# An antibody Fv against multiphosphoryl transfer protein

The starting design was an antibody Fv that sat across helices and an adjoining loop of its target, a multiphosphoryl transfer protein (possibly a single domain of it) from unclassified Chloroflexota. All structures and binding outcomes here were computed, not measured.

Target: MTSHDLVFRDRYGLHPRAAMRIQQTAGAFRSRVTIQSVTAGGAPVEARSMISLVSAGIRQGDTIRLAAEGEDEAAAVAALRALIEQGVCHP

Starting design: VH: DVQLVESGGGLVQPGGSRKLSCAASGFTISSYDMHWVRQAPEMGLEWVAYIDDGLGITYYGDTVKGRFTISRDNPKNTLFLQMTSLRSEDTAMYYCARDDDDDDDPIEEMVYWGQGTSVTVSS VL: NIMLTQSPSSLAVSAGERVTMSCKSTQSLLSKANGYIFLAWYQQKPGQSPKLLIYWASKRYSGVPDRFTGSGSGTDFTLTINSVQPEDLAVYYCHQGILPDTFGGGTKLEIK

A model of the two together, with the target as the first chain:
Amino acid sequence: MTSHDLVFRDRYGLHPRAAMRIQQTAGAFRSRVTIQSVTAGGAPVEARSMISLVSAGIRQGDTIRLAAEGEDEAAAVAALRALIEQGVCHP
Amino acid sequence: DVQLVESGGGLVQPGGSRKLSCAASGFTISSYDMHWVRQAPEMGLEWVAYIDDGLGITYYGDTVKGRFTISRDNPKNTLFLQMTSLRSEDTAMYYCARDDDDDDDPIEEMVYWGQGTSVTVSS
Amino acid sequence: NIMLTQSPSSLAVSAGERVTMSCKSTQSLLSKANGYIFLAWYQQKPGQSPKLLIYWASKRYSGVPDRFTGSGSGTDFTLTINSVQPEDLAVYYCHQGILPDTFGGGTKLEIK
Repeated sequence: MTSHDLVFRDRYGLHPRAAMRIQQTAGAFRSRVTIQSVTAGGAPVEARSMISLVSAGIRQGDTIRLAAEGEDEAAAVAALRALIEQGVCHP
Repeated sequence: DVQLVESGGGLVQPGGSRKLSCAASGFTISSYDMHWVRQAPEMGLEWVAYIDDGLGITYYGDTVKGRFTISRDNPKNTLFLQMTSLRSEDTAMYYCARDDDDDDDPIEEMVYWGQGTSVTVSS
Repeated sequence: NIMLTQSPSSLAVSAGERVTMSCKSTQSLLSKANGYIFLAWYQQKPGQSPKLLIYWASKRYSGVPDRFTGSGSGTDFTLTINSVQPEDLAVYYCHQGILPDTFGGGTKLEIK
């Protein structure tokens, strides 16, 4: 399992369009990917689930934990880090 | 002035294929999320497909998933809908639409629409 | 997928009357990340392409007359036209923007 903590960067937080980009990016990998709000202390949510992502309540500036488990876990975490660090939709 | 002009409709046999075009002017097509929406005769609106502004991420309605492909040609400033395995229930007016977004007001709704192009799937 | 149910399917009123139409969603359209509600209303006049009226459940798009009012939260939404004008003859659709997007079945407004 590979994990990485980072600050979520989108002016409107993990809203539907941000969730779509994360879900599609995670879906390119075979590994199971989750996102968790470290700031809010919530449970990890499945990154391939639009409804789970939108419902997670992750805001701009929250510290989140990306985690992936599977054969391509490092590549999955790296791809999602890159997407989030640039500001997903609205930097 | 923002304009969207759809073309490429017409009569096609069941099982056939058709590629629709949406020529954009007044903006750079790759800078905006884009949609296809259709409307069968005397019916309501049905969302068909979406492509994002930079990553090439696509999303499809359940009724067309696996049969239709949204794409764009940035040099030609044109959006496409490639349709395959066409069925009679695909008969509709097909609209392209631009999703509006800015730093102050993300809207994230279809603000600019074309006039549509008609596709008829008939034996 | 999120389903939207509109009612009534059609109605007819006289010019100057107040009209209310409903849209109900099978799931909440509230984004907890920012408090925005991803519900919009579109107007389609006969022979025309749809036009955005309301987004985020209650915000009028630029140029939309203030007689159009959107309201509601969670799963229950309303479009109100406070004093219907002859040019408001159209079908009105609600739309949710949590991909995959869906439209309601529409409410046809006729002017007597």

Numbering runs sequentially along each chain and follows no antibody scheme. Heavy-chain Asp33 and Asp99 formed salt bridges with target Arg17, as heavy-chain Asp52 and Asp53 did with target Arg21. The light chain lay against target Tyr12, Pro16, Ile51 and Val54, and both chains met target Met20. Each variant was made from the best design so far, called the parent.

## The third heavy-chain loop

The first variant had glycine in place of heavy-chain Asp102 and asparagine in place of heavy-chain Glu108. Compared with the parent, it showed about the same predicted affinity and was not kept. Glu108 had hydrogen-bonded to target His15 and rested against target Arg17, and asparagine retained only the latter contact. Gly102 grazed target His90, where aspartate had lacked a steady partner. A new backbone hydrogen bond from heavy-chain Asp105 to target Tyr12 may have offset the loss.

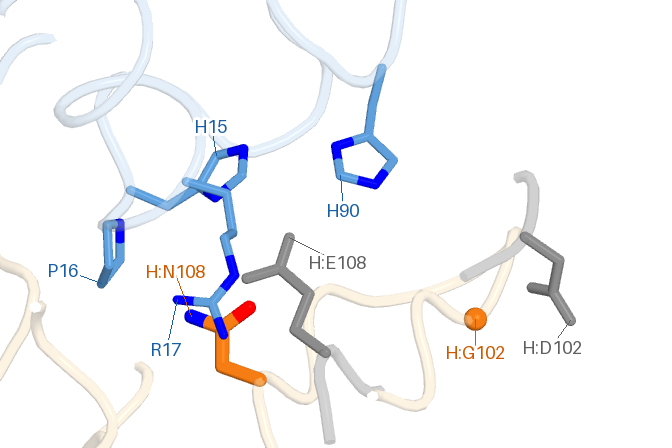
Heavy-chain Asn108 and Gly102 in place of Glu108 and Asp102 near target His15, Arg17 and His90, with old side chains gray, new ones orange and target residues blue. Each close-up shows one of several predicted models, with close polar atoms joined by dashes; the discussion ignores those that don't recur across predictions.

With valine in place of heavy-chain Glu108, the Fv was predicted to bind far more weakly. It could not be placed reliably on the target, so its contacts were unknown. Since asparagine had been tolerated, lost charge was an unlikely explanation. A nonpolar side chain branching close to the backbone probably suited this polar site poorly.

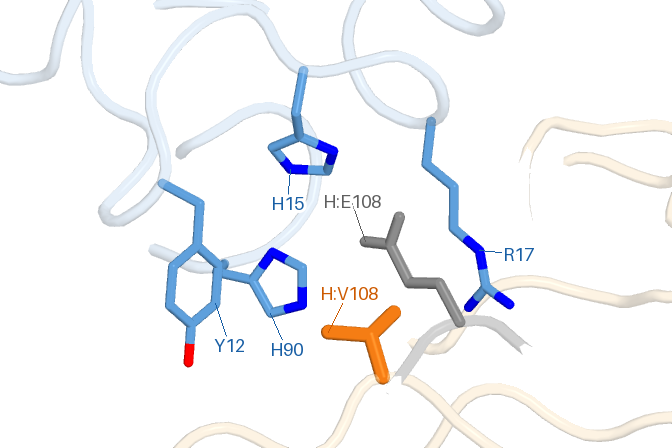
Valine in place of heavy-chain Glu108, with target Tyr12, His15, Arg17 and His90.

The modelled interaction benefited from aspartate in place of heavy-chain Pro106, and this variant became the parent. Proline had simply leaned on target Tyr12, whereas aspartate also hydrogen-bonded to it. Heavy-chain Asp105 gained a salt bridge to target Arg11, while target Arg21 traded its salt bridge with heavy-chain Asp52 for a hydrogen bond with heavy-chain Tyr50. The added polar contacts on the target's loop plausibly explained the gain.

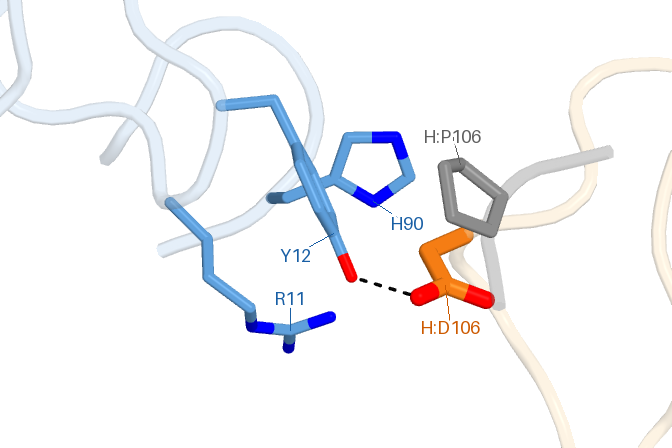
Aspartate in place of heavy-chain Pro106, with target Arg11, Tyr12 and His90.

## The second heavy-chain loop and the target helix

According to the prediction, asparagine in place of heavy-chain Ile57 made the Fv worse at holding the target. Isoleucine had lain against target Arg21 and Gln24, whereas asparagine touched Met20 and Gln24. Heavy-chain Tyr50 lost its hydrogen bond to Arg21. The return of the heavy-chain Asp52 salt bridge and a new bond from the heavy-chain Thr58 backbone to Gln24 apparently did not compensate.

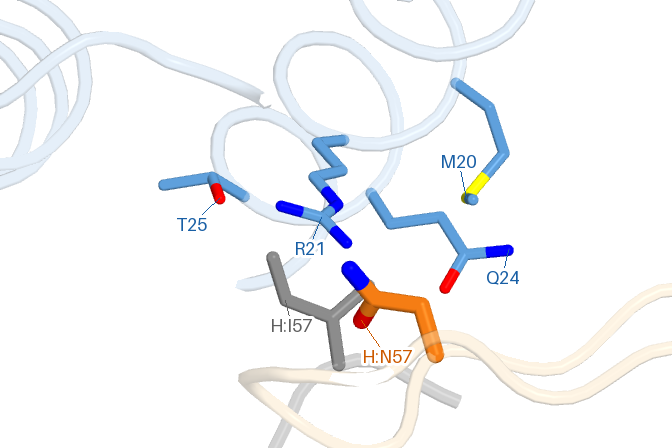
Asparagine in place of heavy-chain Ile57, with target Met20, Arg21 and Gln24.

For threonine in place of heavy-chain Ile57, the computed verdict was weaker binding. Threonine touched only target Gln24, and target Arg21 lost its bonds to heavy-chain Asp33 and Tyr50 while regaining Asp52. In this parent, at least, a smaller polar residue at position 57 seemed to unsettle the arrangement around Arg21.

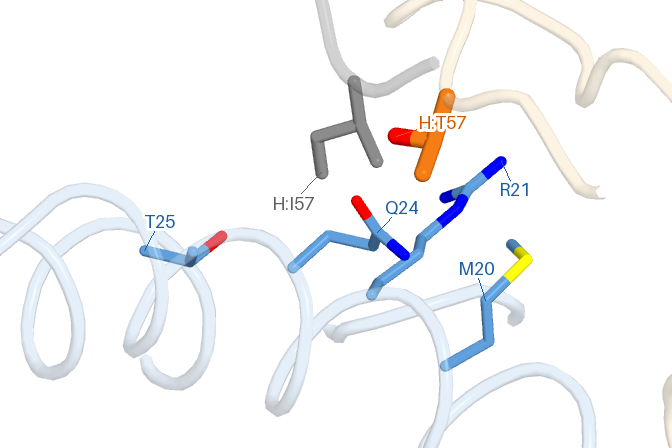
Threonine in place of heavy-chain Ile57, with target Met20, Arg21 and Gln24.

## Around target Tyr12, Pro16 and Arg17

Relative to the parent, the variant with tyrosine in place of light-chain Ser31 showed a large loss of predicted affinity. Serine had only brushed target His15 and Pro16, and the variant had no dependable binding position. An aromatic ring was probably too large for the space.

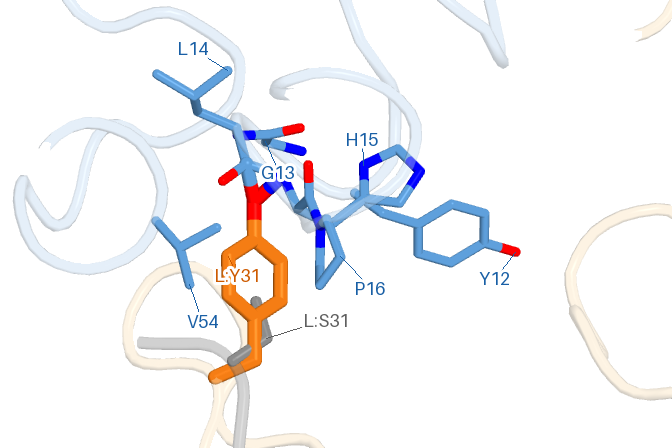
Tyrosine in place of light-chain Ser31, with target Tyr12, His15, Pro16 and Val54.

With asparagine in place of heavy-chain Asp105 and isoleucine in place of heavy-chain Glu108, the Fv was expected to bind much more weakly. Asp105 had paired with target Arg11, and Glu108 had hydrogen-bonded to target His15, Arg17 and His90. No trustworthy complex emerged. The result resembled that of valine at position 108, although the lost charge at 105 may have contributed.

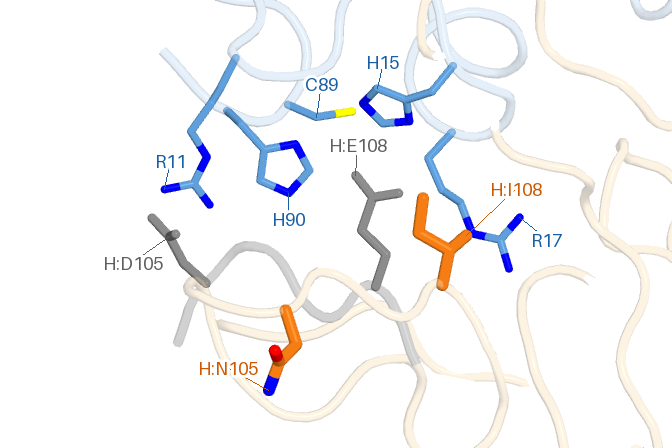
Heavy-chain Ile108 and Asn105 in place of Glu108 and Asp105, with target Arg11, His15, Arg17 and His90.

With phenylalanine in place of heavy-chain Asp33 and methionine in place of light-chain Tyr36, the predicted interaction suffered. Aspartate's salt bridges to target Arg17 and Arg21 gave way to a ring lying against Arg17 and Met20. Methionine scarcely reached target Tyr12, on which tyrosine had rested. Either the lost charge pairing or the lost aromatic contact could have been responsible.

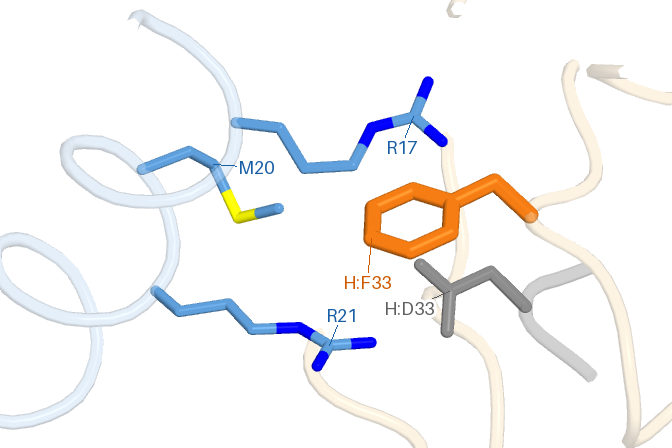
Phenylalanine in place of heavy-chain Asp33, with target Arg17, Met20 and Arg21.

Glutamate in place of heavy-chain Asp99 and aspartate in place of heavy-chain Glu108 left the Fv with a poorer predicted hold. Both new acids formed salt bridges with target Arg17, as Asp99 had. However, the shorter Asp108 lacked the hydrogen bonds to target His15 and His90, and heavy-chain Asp105 lost its salt bridge to target Arg11. Charge was unchanged, which suggested that geometry mattered too.

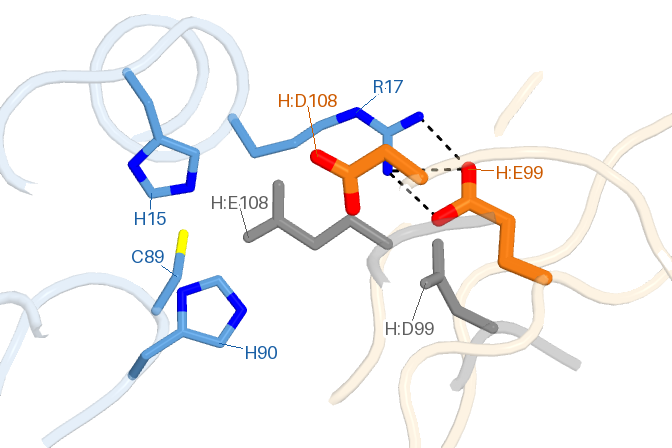
Heavy-chain Asp108 and Glu99 in place of Glu108 and Asp99, with target His15, Arg17 and His90.

The next variant combined glutamate in place of heavy-chain Asp53, aspartate in place of heavy-chain Tyr59 and isoleucine in place of light-chain Asn34. The upshot was worse predicted binding. Glu53 kept the salt bridge to target Arg21, but Asp59 hardly reached target Gln24, which tyrosine had covered. Ile34 still touched target Tyr12, but its side chain could not hydrogen-bond to that residue's backbone. No single edit could be blamed.

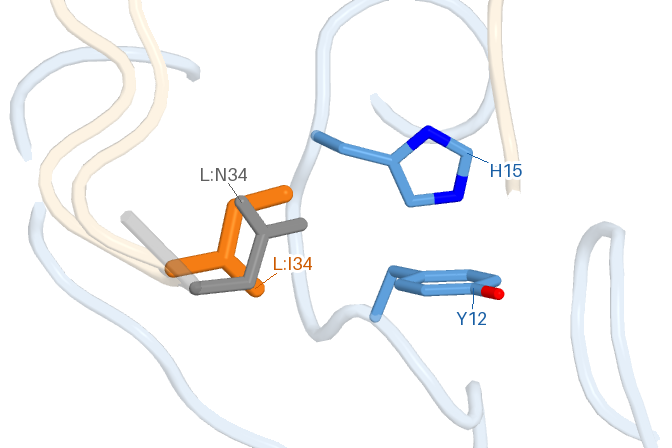
Isoleucine in place of light-chain Asn34, with target Tyr12 and His15.

Compared with the parent, the variant with tyrosine in place of light-chain Phe38 gained predicted affinity, and it became the new parent. The ring stayed against target Pro16 but left His15. Heavy-chain Ile57 regained target Met20, while heavy-chain Asp105 lost its salt bridge to target Arg11. These contacts did not clearly explain the gain.

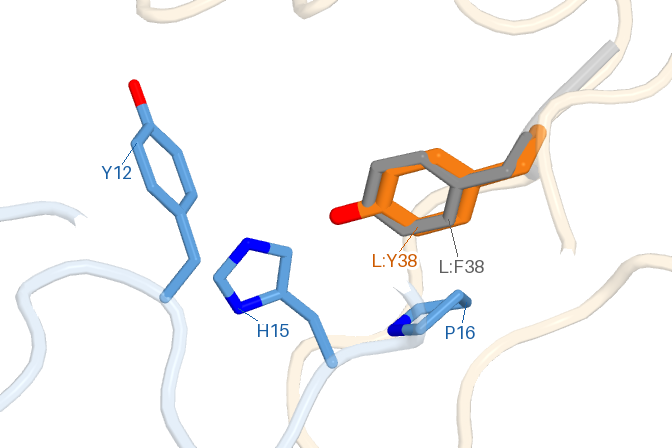
Tyrosine in place of light-chain Phe38, with target Tyr12, His15 and Pro16.

With serine in place of heavy-chain Asp99, lysine in place of light-chain Ser31 and serine in place of light-chain Gly97, modelled binding was far weaker. The variant's position on the target was uncertain. Asp99 had paired with target Arg17, while Ser31 and Gly97 had skimmed target His15 and Pro16, respectively. A lost salt bridge, crowding or both could have accounted for the drop.

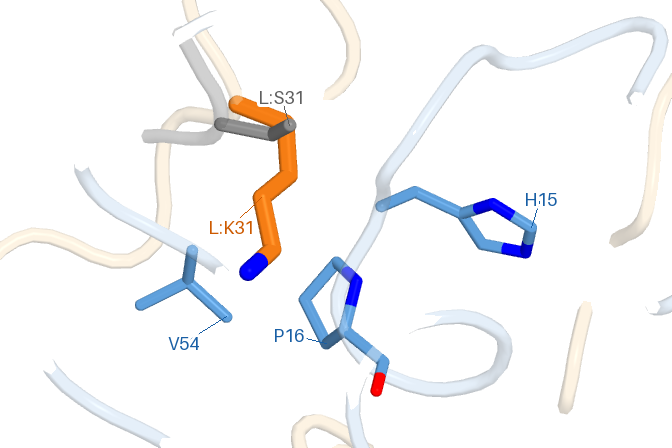
Lysine in place of light-chain Ser31, overlaid on the parent's pose, with target His15, Pro16 and Val54.

## The heavy-chain loops facing target Arg17 and Arg21

When asparagine in place of heavy-chain Ile57 was combined with aspartate in place of heavy-chain Glu108, the predicted interaction improved, and both edits were carried forward. Asn57 kept target Gln24 but gave up Met20 and Arg21. Asp108 lay against target Arg17 with a backbone hydrogen bond, leaving His15 and His90. Elsewhere, heavy-chain Asp52, Thr58 and Tyr59 gained contacts with target Arg21, Gln24 and Met50, respectively. Each edit had appeared in a poorer variant before, so their value seemed to depend on each other or on their surroundings, which now included light-chain Tyr38.

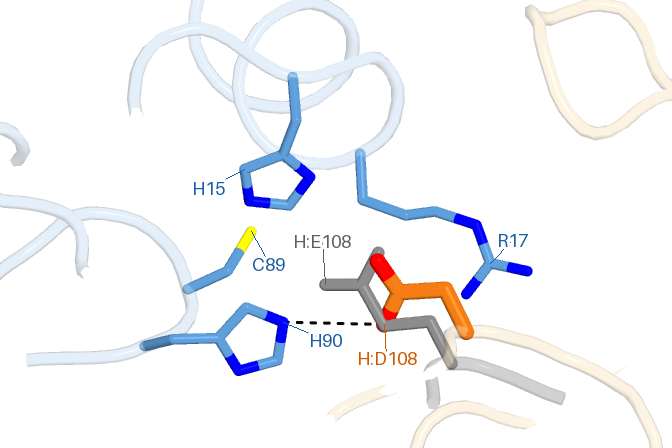
Aspartate in place of heavy-chain Glu108, with target His15, Arg17 and His90.

According to the prediction, lysine in place of heavy-chain Gly54 loosened the Fv's hold. Neither residue touched the target steadily, but heavy-chain Thr58, Tyr59 and Asp104 lost contacts with target Gln24, Met50 and Arg11, respectively. Replacing a flexible glycine may have shifted the loops, here with no new contact in return.

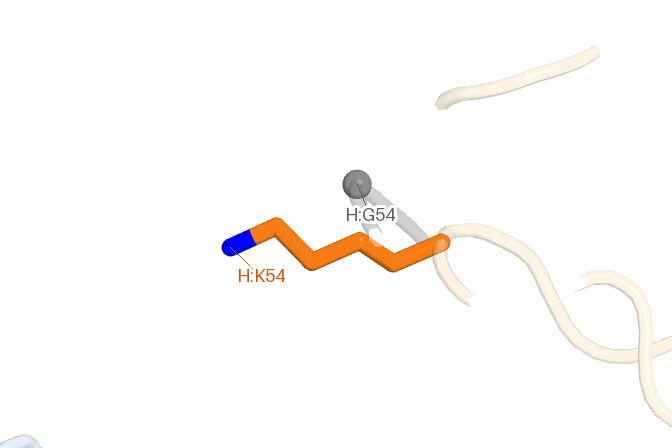
Lysine in place of heavy-chain Gly54, with no target residue near enough to be drawn.

## The light-chain loops and the neighboring arginine patch

For arginine in place of light-chain Ile98, the computed result was far poorer binding. Isoleucine had rested on target Pro16, and the variant found no reliable position. A long, charged side chain probably suited this nonpolar surface badly.

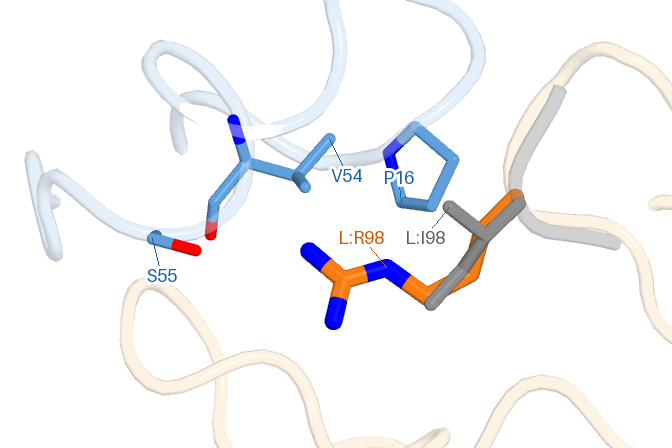
Arginine in place of light-chain Ile98, overlaid on the parent's pose, with target Pro16, Val54 and Ser55.

Another variant carried lysine in place of heavy-chain Gly54, valine in place of light-chain Ser31 and phenylalanine in place of light-chain Asp101. It showed higher predicted affinity than the parent and replaced it. Ser31 and Asp101 had made only glancing contact, whereas Val31 settled against target Pro16 and Phe101 against target Met20. Lys54 now hydrogen-bonded to the backbone of target Gly87 and lay along target Arg21 despite their like charges. Since lysine alone had been unfavorable, the nonpolar light-chain edits probably supplied or enabled the gain, though neither was tried separately.

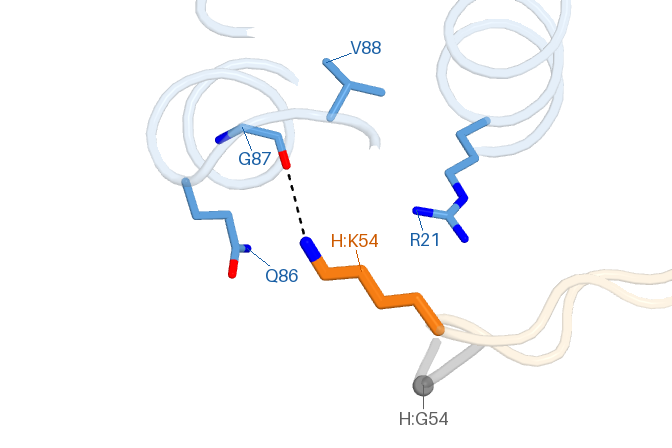
Lysine in place of heavy-chain Gly54, with target Arg21, Gln86, Gly87 and Val88.

With tyrosine in place of light-chain Lys32, the Fv was predicted to bind about as strongly as before, and the parent stayed. Both side chains merely grazed target Gly57 and Arg59, suggesting a peripheral position. A new contact between light-chain Trp56 and target Tyr12 brought no evident advantage.

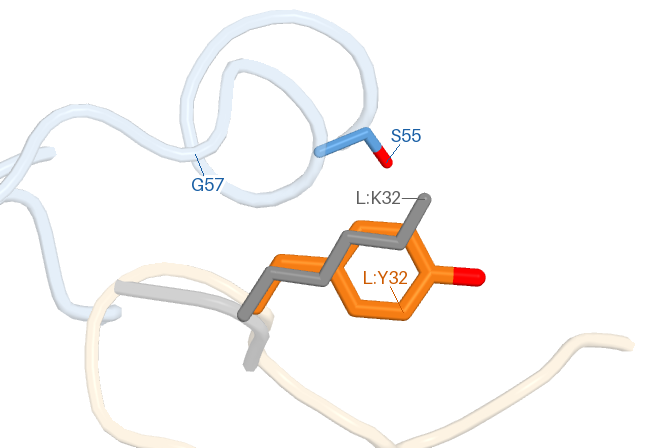
Tyrosine in place of light-chain Lys32, with target Ser55 and Gly57.

With histidine in place of heavy-chain Asp53, alanine in place of heavy-chain Asp108 and leucine in place of light-chain Phe101, the modelled interaction suffered. His53 lost the salt bridge to target Arg21. Ala108 lost the one to target Arg17, although it kept the backbone hydrogen bond and packing. Leu101 no longer held target Met20. Any of these losses could have contributed.

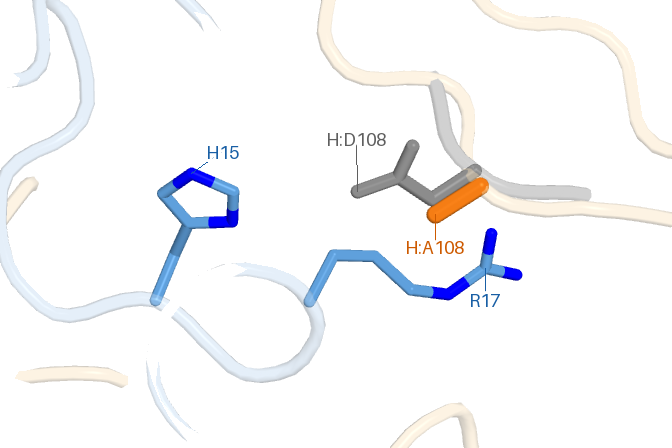
Alanine in place of heavy-chain Asp108, with target His15 and Arg17.

## The whole interface

The best design carried heavy-chain Lys54, Asn57, Asp106 and Asp108 with light-chain Val31, Tyr38 and Phe101. It was predicted to bind far better than the starting design, and its interface was modelled with confidence.

Final design: VH: DVQLVESGGGLVQPGGSRKLSCAASGFTISSYDMHWVRQAPEMGLEWVAYIDDKLGNTYYGDTVKGRFTISRDNPKNTLFLQMTSLRSEDTAMYYCARDDDDDDDDIDEMVYWGQGTSVTVSS VL: NIMLTQSPSSLAVSAGERVTMSCKSTQSLLVKANGYIYLAWYQQKPGQSPKLLIYWASKRYSGVPDRFTGSGSGTDFTLTINSVQPEDLAVYYCHQGILPFTFGGGTKLEIK

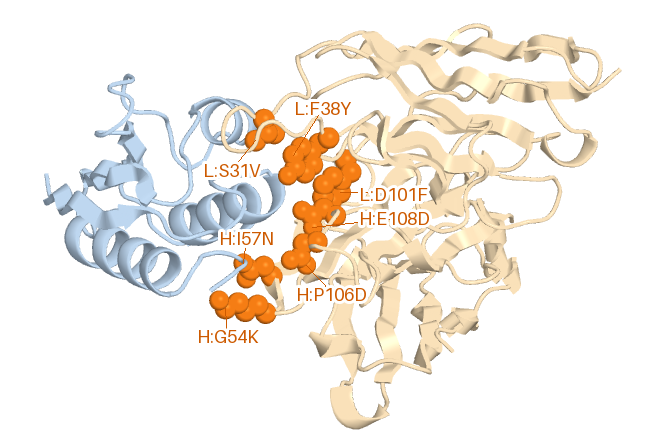
The final complex, with the target pale blue, the binder pale orange and side chains that differ from the start as orange spheres.

The predictions favored acids facing the target's arginines: heavy-chain Asp33, Asp99 and Asp108 at Arg17, Asp52 and Asp53 at Arg21, and Asp106 at Arg11. Beside these, they favored nonpolar or aromatic cover, with light-chain Val31, Tyr38 and Ile98 on target Pro16, and light-chain Leu99 and Phe101 joining heavy-chain Tyr50 and Tyr59 on target Met20. Target Tyr12 was held by a hydrogen bond from light-chain Asn34 and the ring of light-chain Tyr36.

The predictions most clearly disfavored a branched nonpolar residue at heavy-chain position 108, a bulky one at light-chain position 31 and arginine at light-chain position 98. Variants that removed a salt-bridging acid also fared worse, though always with other edits present. Heavy-chain Lys54 and Asn57 were favored only in combination with other edits, so neither should be expected to help alone.